# Reading a nanobody interface on a bacterial HPt domain

A lone phenylalanine, with a histidine beside it, stands out among the aliphatic and charged side chains on one largely helical face of our target, a bacterial HPt domain-containing protein. What should a nanobody offer such a surface?

Target sequence: MDIAKYRTLFLEEATEHLAEIGQALLVLEKDARAGEALDTVFRLMHSMKGMGASLGYDAVSELAHRLEDRLGAWKKCGGIDDPHGLALLFHGLESLERMVAAVRETAEAPPPDLALLGELGDREPEKKAPRLP

Starting nanobody: EVQLVESGGGLVKPGGSLRLSCAASGFTISAFAMAWFRQAPGKEREFVSAIGLDGDTDYADSVKGRFTISRDNAKNSLYLQMNSLRAEDTAVYYCARVVNFSRINKGGGGFYWGQGTLVTVSS

Modelled complex:
């Protein structure tokens, strides 16, 4: 198995996916009910999950999975109806980009973002002010 | 509505120092990656420094050791401390909220931009 070849494909596709996610999130920031943008982010997170799983990059796969679940719920509701939700998506994008950068720098599986995973496990409504998303 | 307002630019002699400020409104600055960029006359906008949500900082090679990025969450503000200034640092400096961290080194990755503050380093 040529792990370096698969890693190179991952780096190329993940970078493109994350750029597209960023643009879609900007659309959602202006219109939280933009269904096409929401579907785009959902589909690309699903792809990130699969690519991570295929290479054993569990940090990527787990974070993408948690974000995909949140996106799926918002798709069913017709938009992002949680004022904290969009900030979580931007945080997830940055975290995934840092994981991809770590793979590029070290050629090894990136570490998990435990703080963000903890926030994604908490489904309580946002109170007065969020801590870090 | 997201707004970023830079201040603190001015005329300074080589070797001098300036501290730039960027007041953010419409969002919580600690929830996003933030960056400083600069654009000298006739040149493309270039990356200066960034700070991520977790506080990790990045610097362009040309400013490492001389510039320090920081933020004050209580004031919802981003700062750039510039020491040992050189003529080549003359530029309009922009504060930006980062969308795509991987595009920073190409002068992009920011989406919301301020109006800029002019820094002139001259005798």
């Amino acid at each position: 198995m040529d792990i370096a070849k698969y890693r190179t494909l991952f780096l190329e596709e993940a970078t493109e996916h994350l750029a597209e996610i960023g643009q879609a999130l900007l659309v959602l920031e202006k219109d939280a009910r933009a269904g096409e943008a929401l579907d785009t982010v959902f589909r690309l997170m699903h792809s990130m999950k699969g690519m991570g799983a295929s290479l054993g990059y569990d940090a990527v796969s787990e974070l993408a999975h948690r974000l995909e679940d949140r996106l799926g719920a918002w798709k069913k509701c017709g938009g992002i109806d949680d004022p904290h939700g969009l900030a979580l998506l931007f945080h997830g994008l940055e975290s995934l980009e840092r994981m991809v950068a770590a793979v590029r720098e070290t050629a090894e599986a990136p570490p998990p973002d435990l703080a963000l995973l903890g926030e994604l496990g908490d489904r309580e409504p946002e109170k007065k002010a969020p801590r870090l998303p | 509505e997201v707004q970023l307002v830079e201040s603190g630019g001015g005329l300074v002699k080589p070797g001098g120092s300036l501290r730039l400020s960027c007041a953010a409104s419409g969002f919580t600055i600690s929830a996003f990656a933030m960056a400083w960029f600069r654009q000298a006359p006739g040149k493309e906008r270039e990356f200066v420094s960034a700070i991520g949500l977790d506080g990790d900082t990045d610097y362009a090679d040309s400013v490492k050791g001389r510039f320090t990025i920081s933020r004050d969450n209580a004031k919802n503000s981003l700062y750039l401390q510039m020491n040992s200034l050189r003529a080549e640092d003359t530029a309009v400096y922009y504060c930006a909220r980062v969308v795509n961290f991987s595009r920073i080194n190409k002068g992009g990755g920011g989406f919301y931009w301020g109006q800029g503050t002019l820094v002139t380093v001259s005798s």

All effects on binding described here are estimated from computed structures, and neither the effects nor the structures have been tested by experiment. Residues are numbered sequentially along each chain, without an antibody numbering scheme. Each candidate makes substitutions in the nanobody's binding loops, the CDRs, and is compared with the baseline, the best design so far.

## A31D/G52F

What happens if CDR1 gains an aspartate and CDR2 a phenylalanine?

Prediction: A31D/G52F is deleterious. The pair adds a negative charge and puts a large ring where glycine allows backbone freedom. Neither the starting nanobody nor this candidate can be placed reliably on the target, so contacts cannot tell us why.

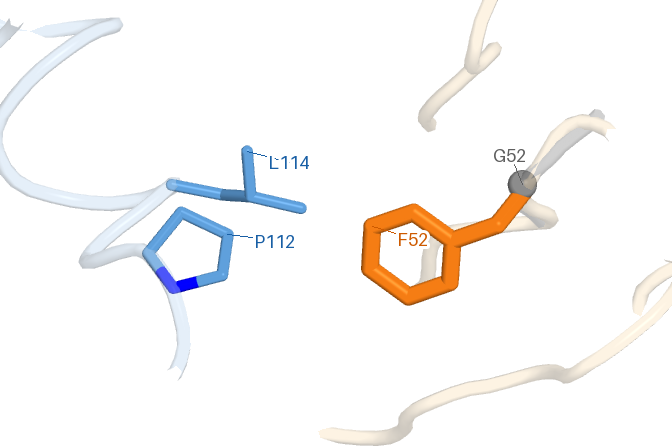
G52F near target Pro112 and Leu114, with the old binder laid onto the new pose; the old side chain is gray, the new one orange and target residues blue. These views use one predicted model apiece and draw its polar contacts as dashes; the discussion ignores those that don't recur across predictions.

## F32L/L53I/N100Y

Suppose CDR1 loses a ring, CDR3 gains one, and a CDR2 leucine becomes isoleucine. Does the exchange pay?

Prediction: F32L/L53I/N100Y is expected to be deleterious. Isoleucine branches closer to the backbone than leucine, and tyrosine is much bulkier than asparagine. With the binding geometry uncertain, none of the three can be singled out.

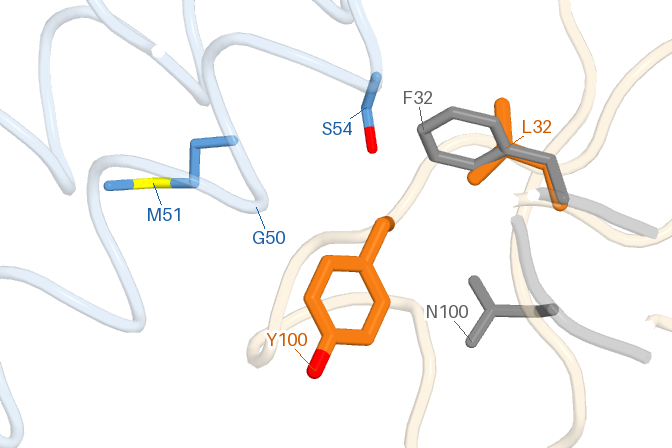
N100Y and F32L with target Gly50, Met51 and Ser54, the old binder overlaid on the new pose.

## A33D/V99P/F111Y

How does the nanobody respond to an acid in CDR1, plus a proline and a tyrosine in CDR3?

Prediction: The modeled effect of A33D/V99P/F111Y is deleterious. Proline restricts the backbone and removes an amide hydrogen, which might distort CDR3, but there is no dependable complex in which to check that idea.

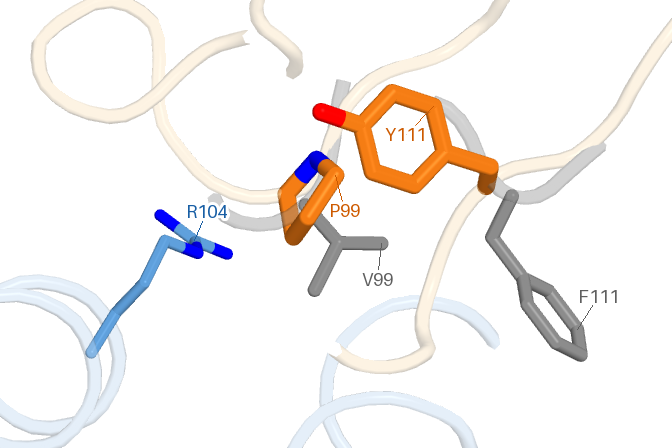
V99P and F111Y with target Arg104, the old binder overlaid on the new pose.

## F32Y/S102H

Would a hydroxyl on the CDR1 phenylalanine and a histidine in CDR3 help?

Prediction: F32Y/S102H is computed to be deleterious. Both new side chains can form hydrogen bonds, but the model settles on no trustworthy arrangement that would identify partners for them.

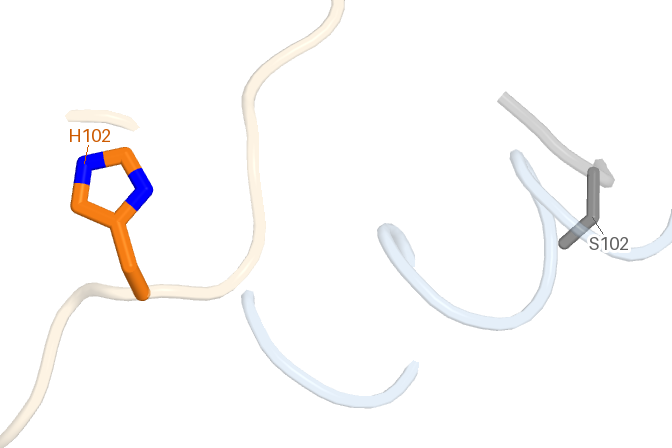
S102H, with the old binder laid onto the new pose and no target residue close enough to draw.

## A33R/S102N

What about arginine in CDR1, paired with asparagine in CDR3?

Prediction: A deleterious effect is expected from A33R/S102N. A methyl group gives way to a long cation, while binder position 102 stays polar. The docking remains uncertain, and so does the cause.

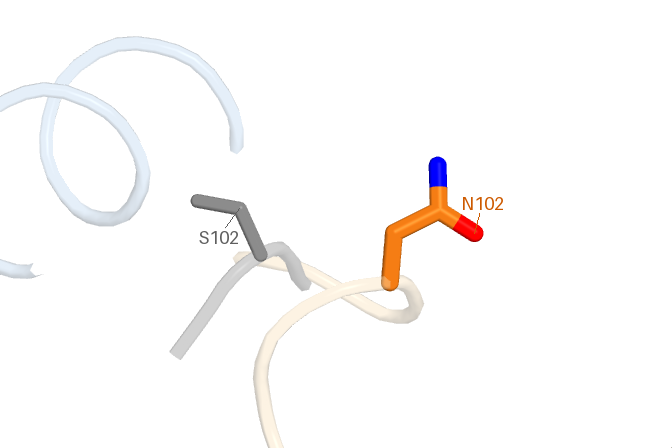
S102N, with the old binder superposed on the new pose and no target residue within drawing range.

## S30R/L53D

Do a positive charge in CDR1 and a negative one in CDR2 suit this target?

Prediction: S30R/L53D comes out as deleterious in the model. Aspartate removes a hydrophobic side chain from CDR2 and is costly to bury, although without a credible binding mode that is only a possible reason.

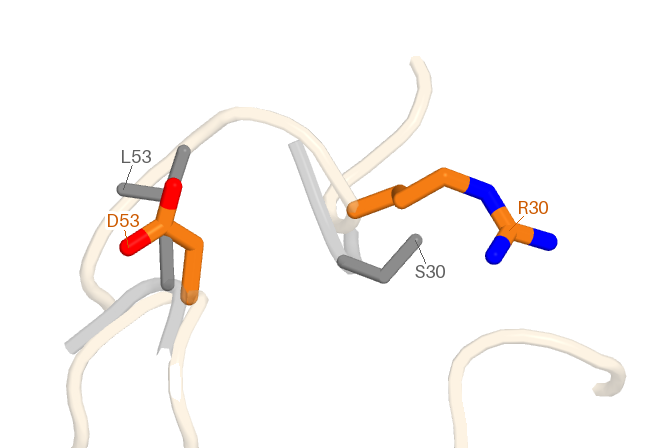
L53D and S30R, with the old binder laid onto the new pose and no target residue near enough to show.

## A31D

What does the aspartate at CDR1 position 31 do by itself?

Prediction: A31D alone is predicted to be deleterious. Here the effect belongs to one substitution, a methyl side chain extended by a carboxylate, but no contacts are reliable enough to explain it.

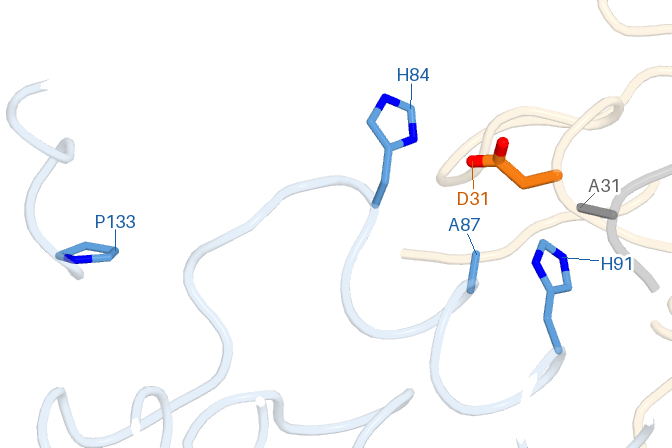
A31D with target His84, Ala87, His91 and Pro133.

## R97N/F101W

Can CDR3 trade an arginine for asparagine while enlarging one of its rings?

Prediction: R97N/F101W is modeled as deleterious. The lost positive charge, the wider indole or both could matter. The candidate's placement is too doubtful to distinguish them.

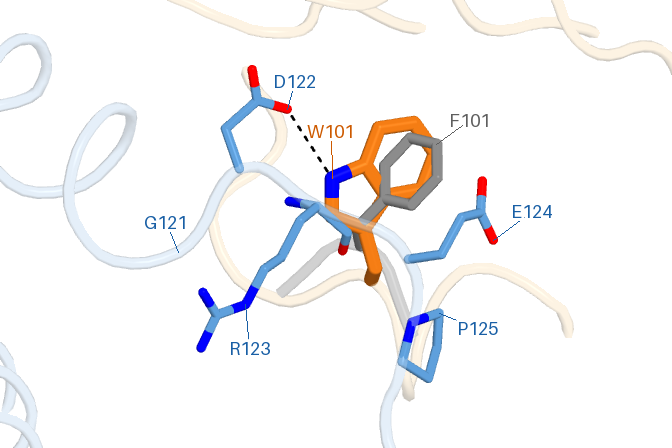
F101W with target residues Gly121 through Pro125, the old binder overlaid on the new pose.

## G52N/N100M/Y112R

What follows from asparagine in CDR2 together with methionine and arginine in CDR3?

Prediction: The expected effect of G52N/N100M/Y112R is deleterious. A glycine gains a side chain, an amide becomes hydrophobic and a ring becomes a cation. No well-defined interface emerges to separate these effects.

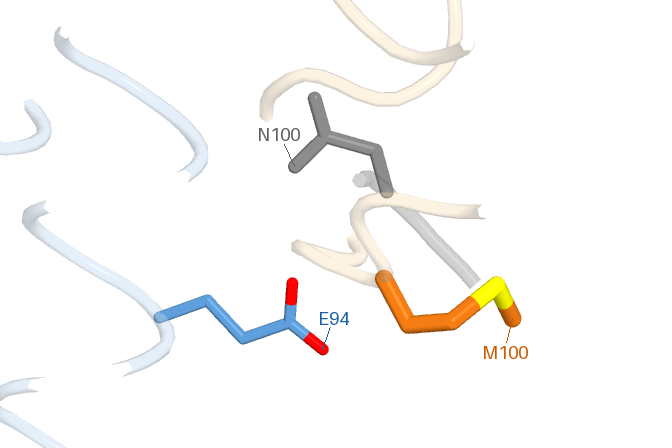
N100M with target Glu94, the old binder overlaid on the new pose.

## Y112H

Is histidine a useful replacement for the tyrosine at the end of CDR3?

Prediction: Y112H is computed to be deleterious. The smaller, more polar ring may offer less packing surface, either within the nanobody or toward the target, but the uncertain complex leaves this open.

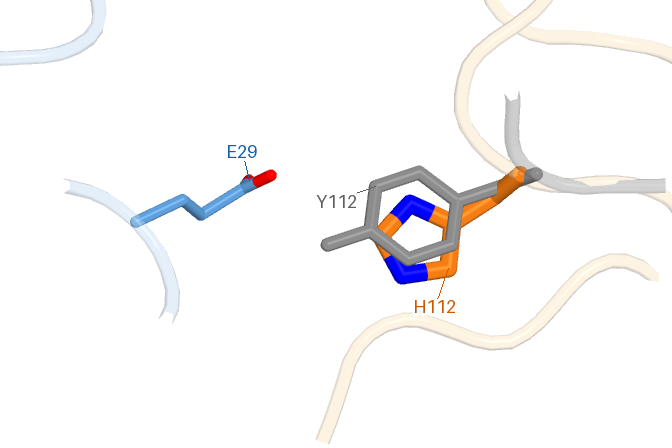
Y112H with target Glu29.

## N100R

The target is rich in glutamate, so how does an extra arginine in CDR3 fare?

Prediction: N100R is predicted to be deleterious, and the starting nanobody remains the baseline. Opposite charges need suitable geometry to form a salt bridge, and no convincing placement here shows one or explains the loss.

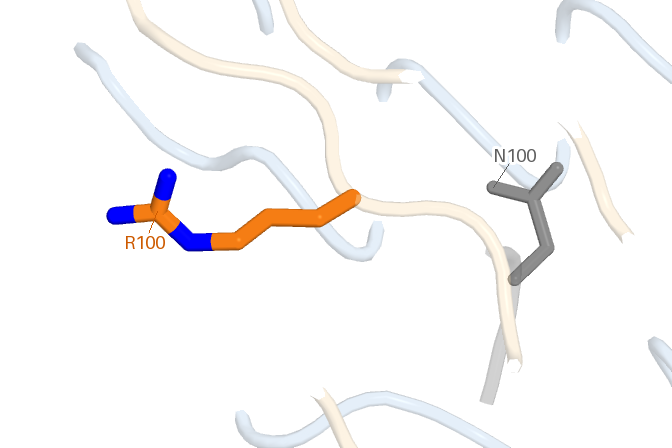
N100R, with the old binder laid onto the new pose and no target residue close enough to appear.

## S102L/F111A

What if CDR3 gains a leucine at one position and gives up a phenyl ring at another?

Prediction: S102L/F111A is expected to be beneficial, and both substitutions enter the baseline. The nanobody now takes up a defined position on the target. Its Leu102 nestles against target Thr15, Glu97, Val100 and Ala101, while its Ala111 rests on target Leu26.

Leucine plausibly suits this patch because threonine, valine, alanine and the stem of glutamate all present nonpolar carbon, which serine is too small and polar to cover. Alanine may let the loop lie closer to target Leu26. The two arrive together, however, so neither earns the credit alone.

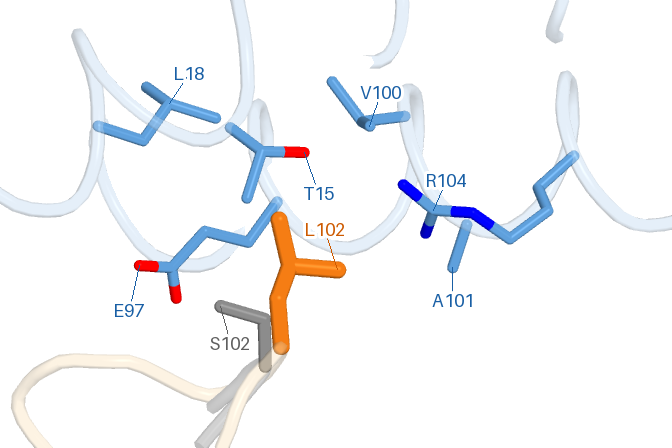
S102L with target Thr15, Leu18, Glu97, Val100, Ala101 and Arg104.

## L53Y

Does CDR2 do better with tyrosine in place of leucine?

Prediction: L53Y is predicted to be strongly beneficial and is carried forward. Binder Leu53 lies against target His91 only. Tyr53 keeps that contact, extends its packing to target Glu94 and makes a backbone hydrogen bond with the same glutamate. A broad, flat ring probably covers this stretch of helix better than a branched chain.

The effects spread beyond the ring. Binder Asp58 gains a salt bridge with target Arg98, while binder Tyr112 stops packing against target Glu29. Binder Asp54 also ends up near target Glu94, a potentially repulsive pairing that the gains apparently outweigh.

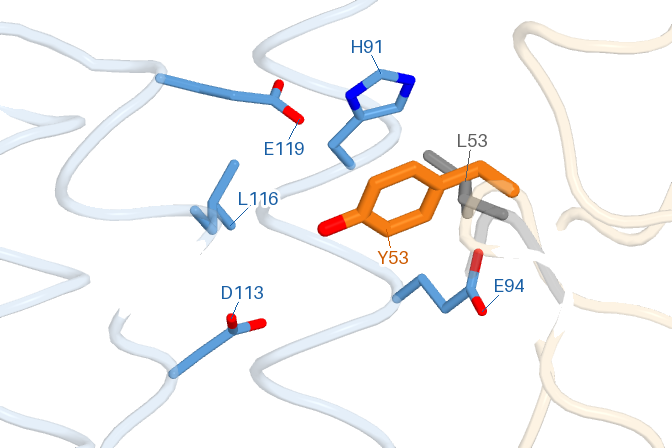
L53Y with target His91, Glu94, Asp113, Leu116 and Glu119.

## R97N/N100H

How does CDR3 take an asparagine at its base and a histidine three residues along?

Prediction: A strongly deleterious effect is computed for R97N/N100H. In the baseline, binder Arg97 forms a salt bridge with target Glu29, whereas binder Asn100 only grazes target Ala19 and Glu97. The candidate can no longer be docked with confidence.

Asparagine has neither the charge nor the reach to replace that bridge, which makes its loss a likely cause. Histidine may also crowd the loop, and the pair cannot separate these explanations.

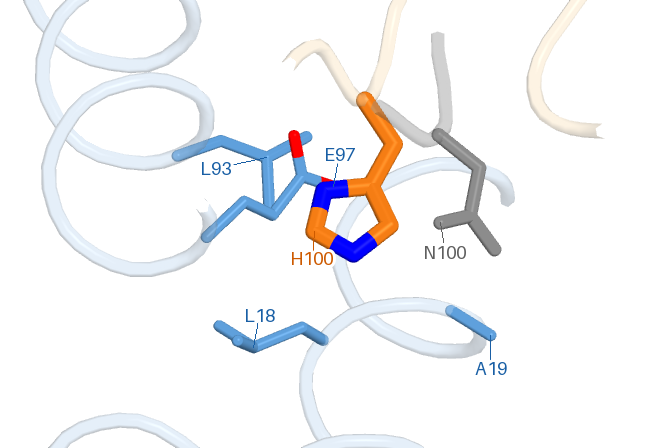
N100H with target Leu18, Ala19, Leu93 and Glu97, the variant laid onto the earlier design's pose.

## F32I/A111Y

What is the effect of removing a ring from CDR1 and installing one late in CDR3?

Prediction: F32I/A111Y is modeled as strongly deleterious. Both positions keep their partners: binder Ile32 meets target Phe90 as Phe32 does, and binder Tyr111 meets target Leu26 as Ala111 does. Elsewhere, binder Tyr53 gains a hydrogen bond to target Asp113, while binder Tyr112 loses its packing with target Leu26 and its hydrogen bond to target Glu29.

These contacts do not clearly explain so large a drop. Isoleucine may match the target's phenyl ring less well than another aromatic, or tyrosine may be too bulky where alanine fits. Touching the same residue does not guarantee an equally good fit.

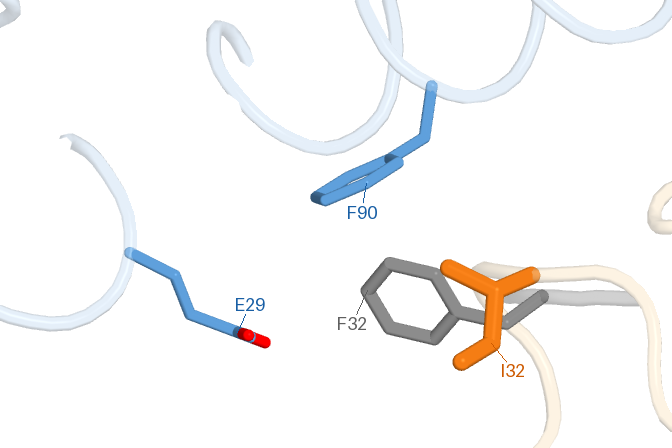
F32I with target Glu29 and Phe90.

## A31G

Does the methyl group at CDR1 position 31 matter?

Prediction: A31G is expected to be neutral, and the baseline keeps alanine. Both alanine and glycine make a backbone hydrogen bond to target His91. That bond needs no side chain from the binder, which probably explains why the methyl is dispensable.

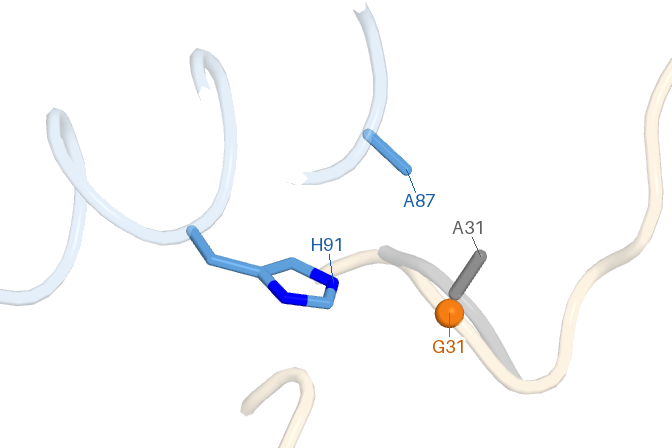
A31G with target Ala87 and His91.

## A31D/D54N/N100G

Suppose CDR1 gains an acid, CDR2 loses one and CDR3 gains a glycine. Where does the balance fall?

Prediction: The modeled effect of A31D/D54N/N100G is strongly beneficial, and all three substitutions join the baseline. Binder Asp31 retains the backbone hydrogen bond to target His91 and adds packing against target Ala87. Binder Asn54 has no persistent target contact, but it removes the negative charge beside target Glu94, plausibly relieving repulsion.

Binder Gly100 only brushes target Glu97, without the asparagine's faint contact with target Ala19. Nearby, binder Leu102 gains a backbone hydrogen bond to that glutamate, perhaps because glycine lets the loop settle differently. Binder Tyr112 loses its contacts with target Leu26 and Glu29, as it does in F32I/A111Y, so they appear inessential.

The gain belongs to the set. A31D alone is predicted to be deleterious in the starting nanobody, so either its effect depends on context or its companions outweigh it.

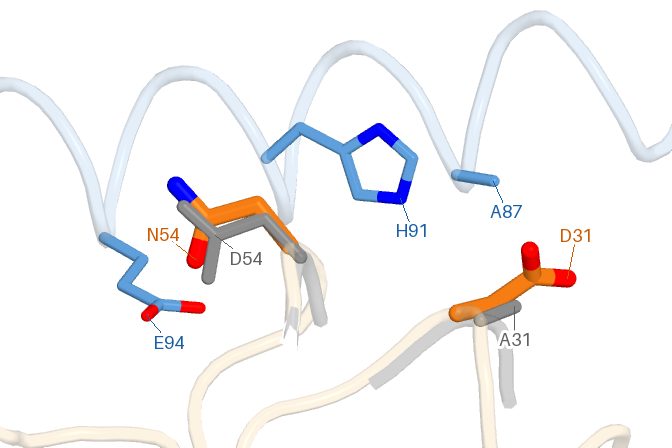
A31D and D54N with target Ala87, His91 and Glu94.

## D31Y/Y53Q/R103H

What if tyrosine appears in CDR1, glutamine replaces it in CDR2, and a CDR3 arginine becomes histidine?

Prediction: D31Y/Y53Q/R103H is predicted to be strongly deleterious. Binder Tyr31 reaches target His84 as well as Ala87, but the backbone hydrogen bond to target His91 disappears. Binder Gln53 keeps the contact with target His91 and the backbone bond to target Glu94, yet no longer packs against that glutamate. Binder position 103 stays peripheral, skimming target Thr15 and Ala19 instead of Ala19 and Gln23.

Binder Leu102 also loses its backbone bond to target Glu97. New contacts from binder Val99 to target Phe90 and from binder Tyr112 to target Glu29 evidently do not compensate. Given the result for L53Y, losing that ring is a reasonable suspect, though it is not isolated here.

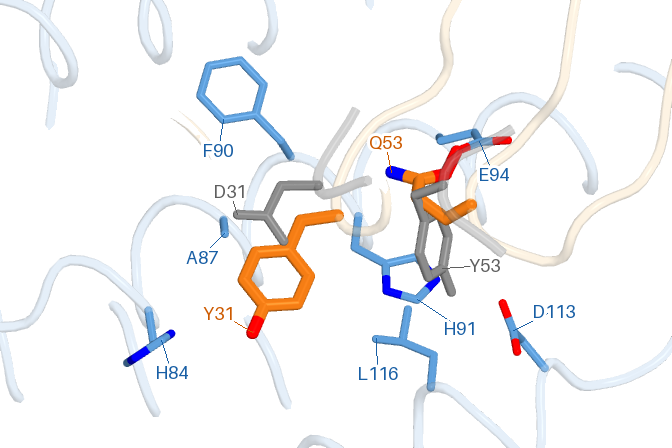
Y53Q and D31Y with target His84, Ala87, Phe90, His91, Glu94, Asp113 and Leu116.

## What does this target want from a binder?

The best design overall carries A31D/L53Y/D54N/N100G/S102L/F111A. It is predicted to bind far better than the starting nanobody, and its interface is modeled with confidence.

Final nanobody: EVQLVESGGGLVKPGGSLRLSCAASGFTISDFAMAWFRQAPGKEREFVSAIGYNGDTDYADSVKGRFTISRDNAKNSLYLQMNSLRAEDTAVYYCARVVGFLRINKGGGGAYWGQGTLVTVSS

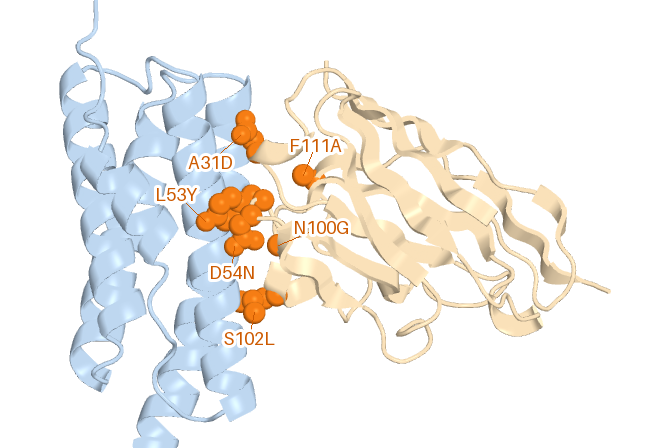
The whole final complex, with the target pale blue, the binder pale orange and the side chains that differ from the start as orange spheres.

In CDR1 and CDR2, the predictions favor aromatic rings along the helix that bears target Phe90, His91 and Glu94. Binder Tyr53 has the clearest support, since its large gain comes from a single substitution. Binder Phe32 covers target Phe90, and the backbone at binder position 31 bonds to target His91 with alanine, glycine or aspartate in place.

In CDR3, they favor hydrophobic side chains interspersed with small residues. Binder Leu102 covers the patch around target Val100, binder Phe101 lies against target Glu97 and Arg98, and both make backbone hydrogen bonds to that glutamate. Binder Val99 meets target Gly22 and Leu26, and binder Ala111 shares the leucine. Support for the binder's Gly100, Leu102 and Ala111 comes only from combined substitutions.

Charge is favored where it has a partner, as binder Arg97 does in target Glu29 and binder Asp58 in target Arg98, while the preferred design is uncharged at binder position 54, near target Glu94. With the caution that most of these changes come in groups, the predictions argue against removing the binder's Arg97, giving up its rings at positions 32 and 53, or placing bulky side chains at its positions 100 and 111.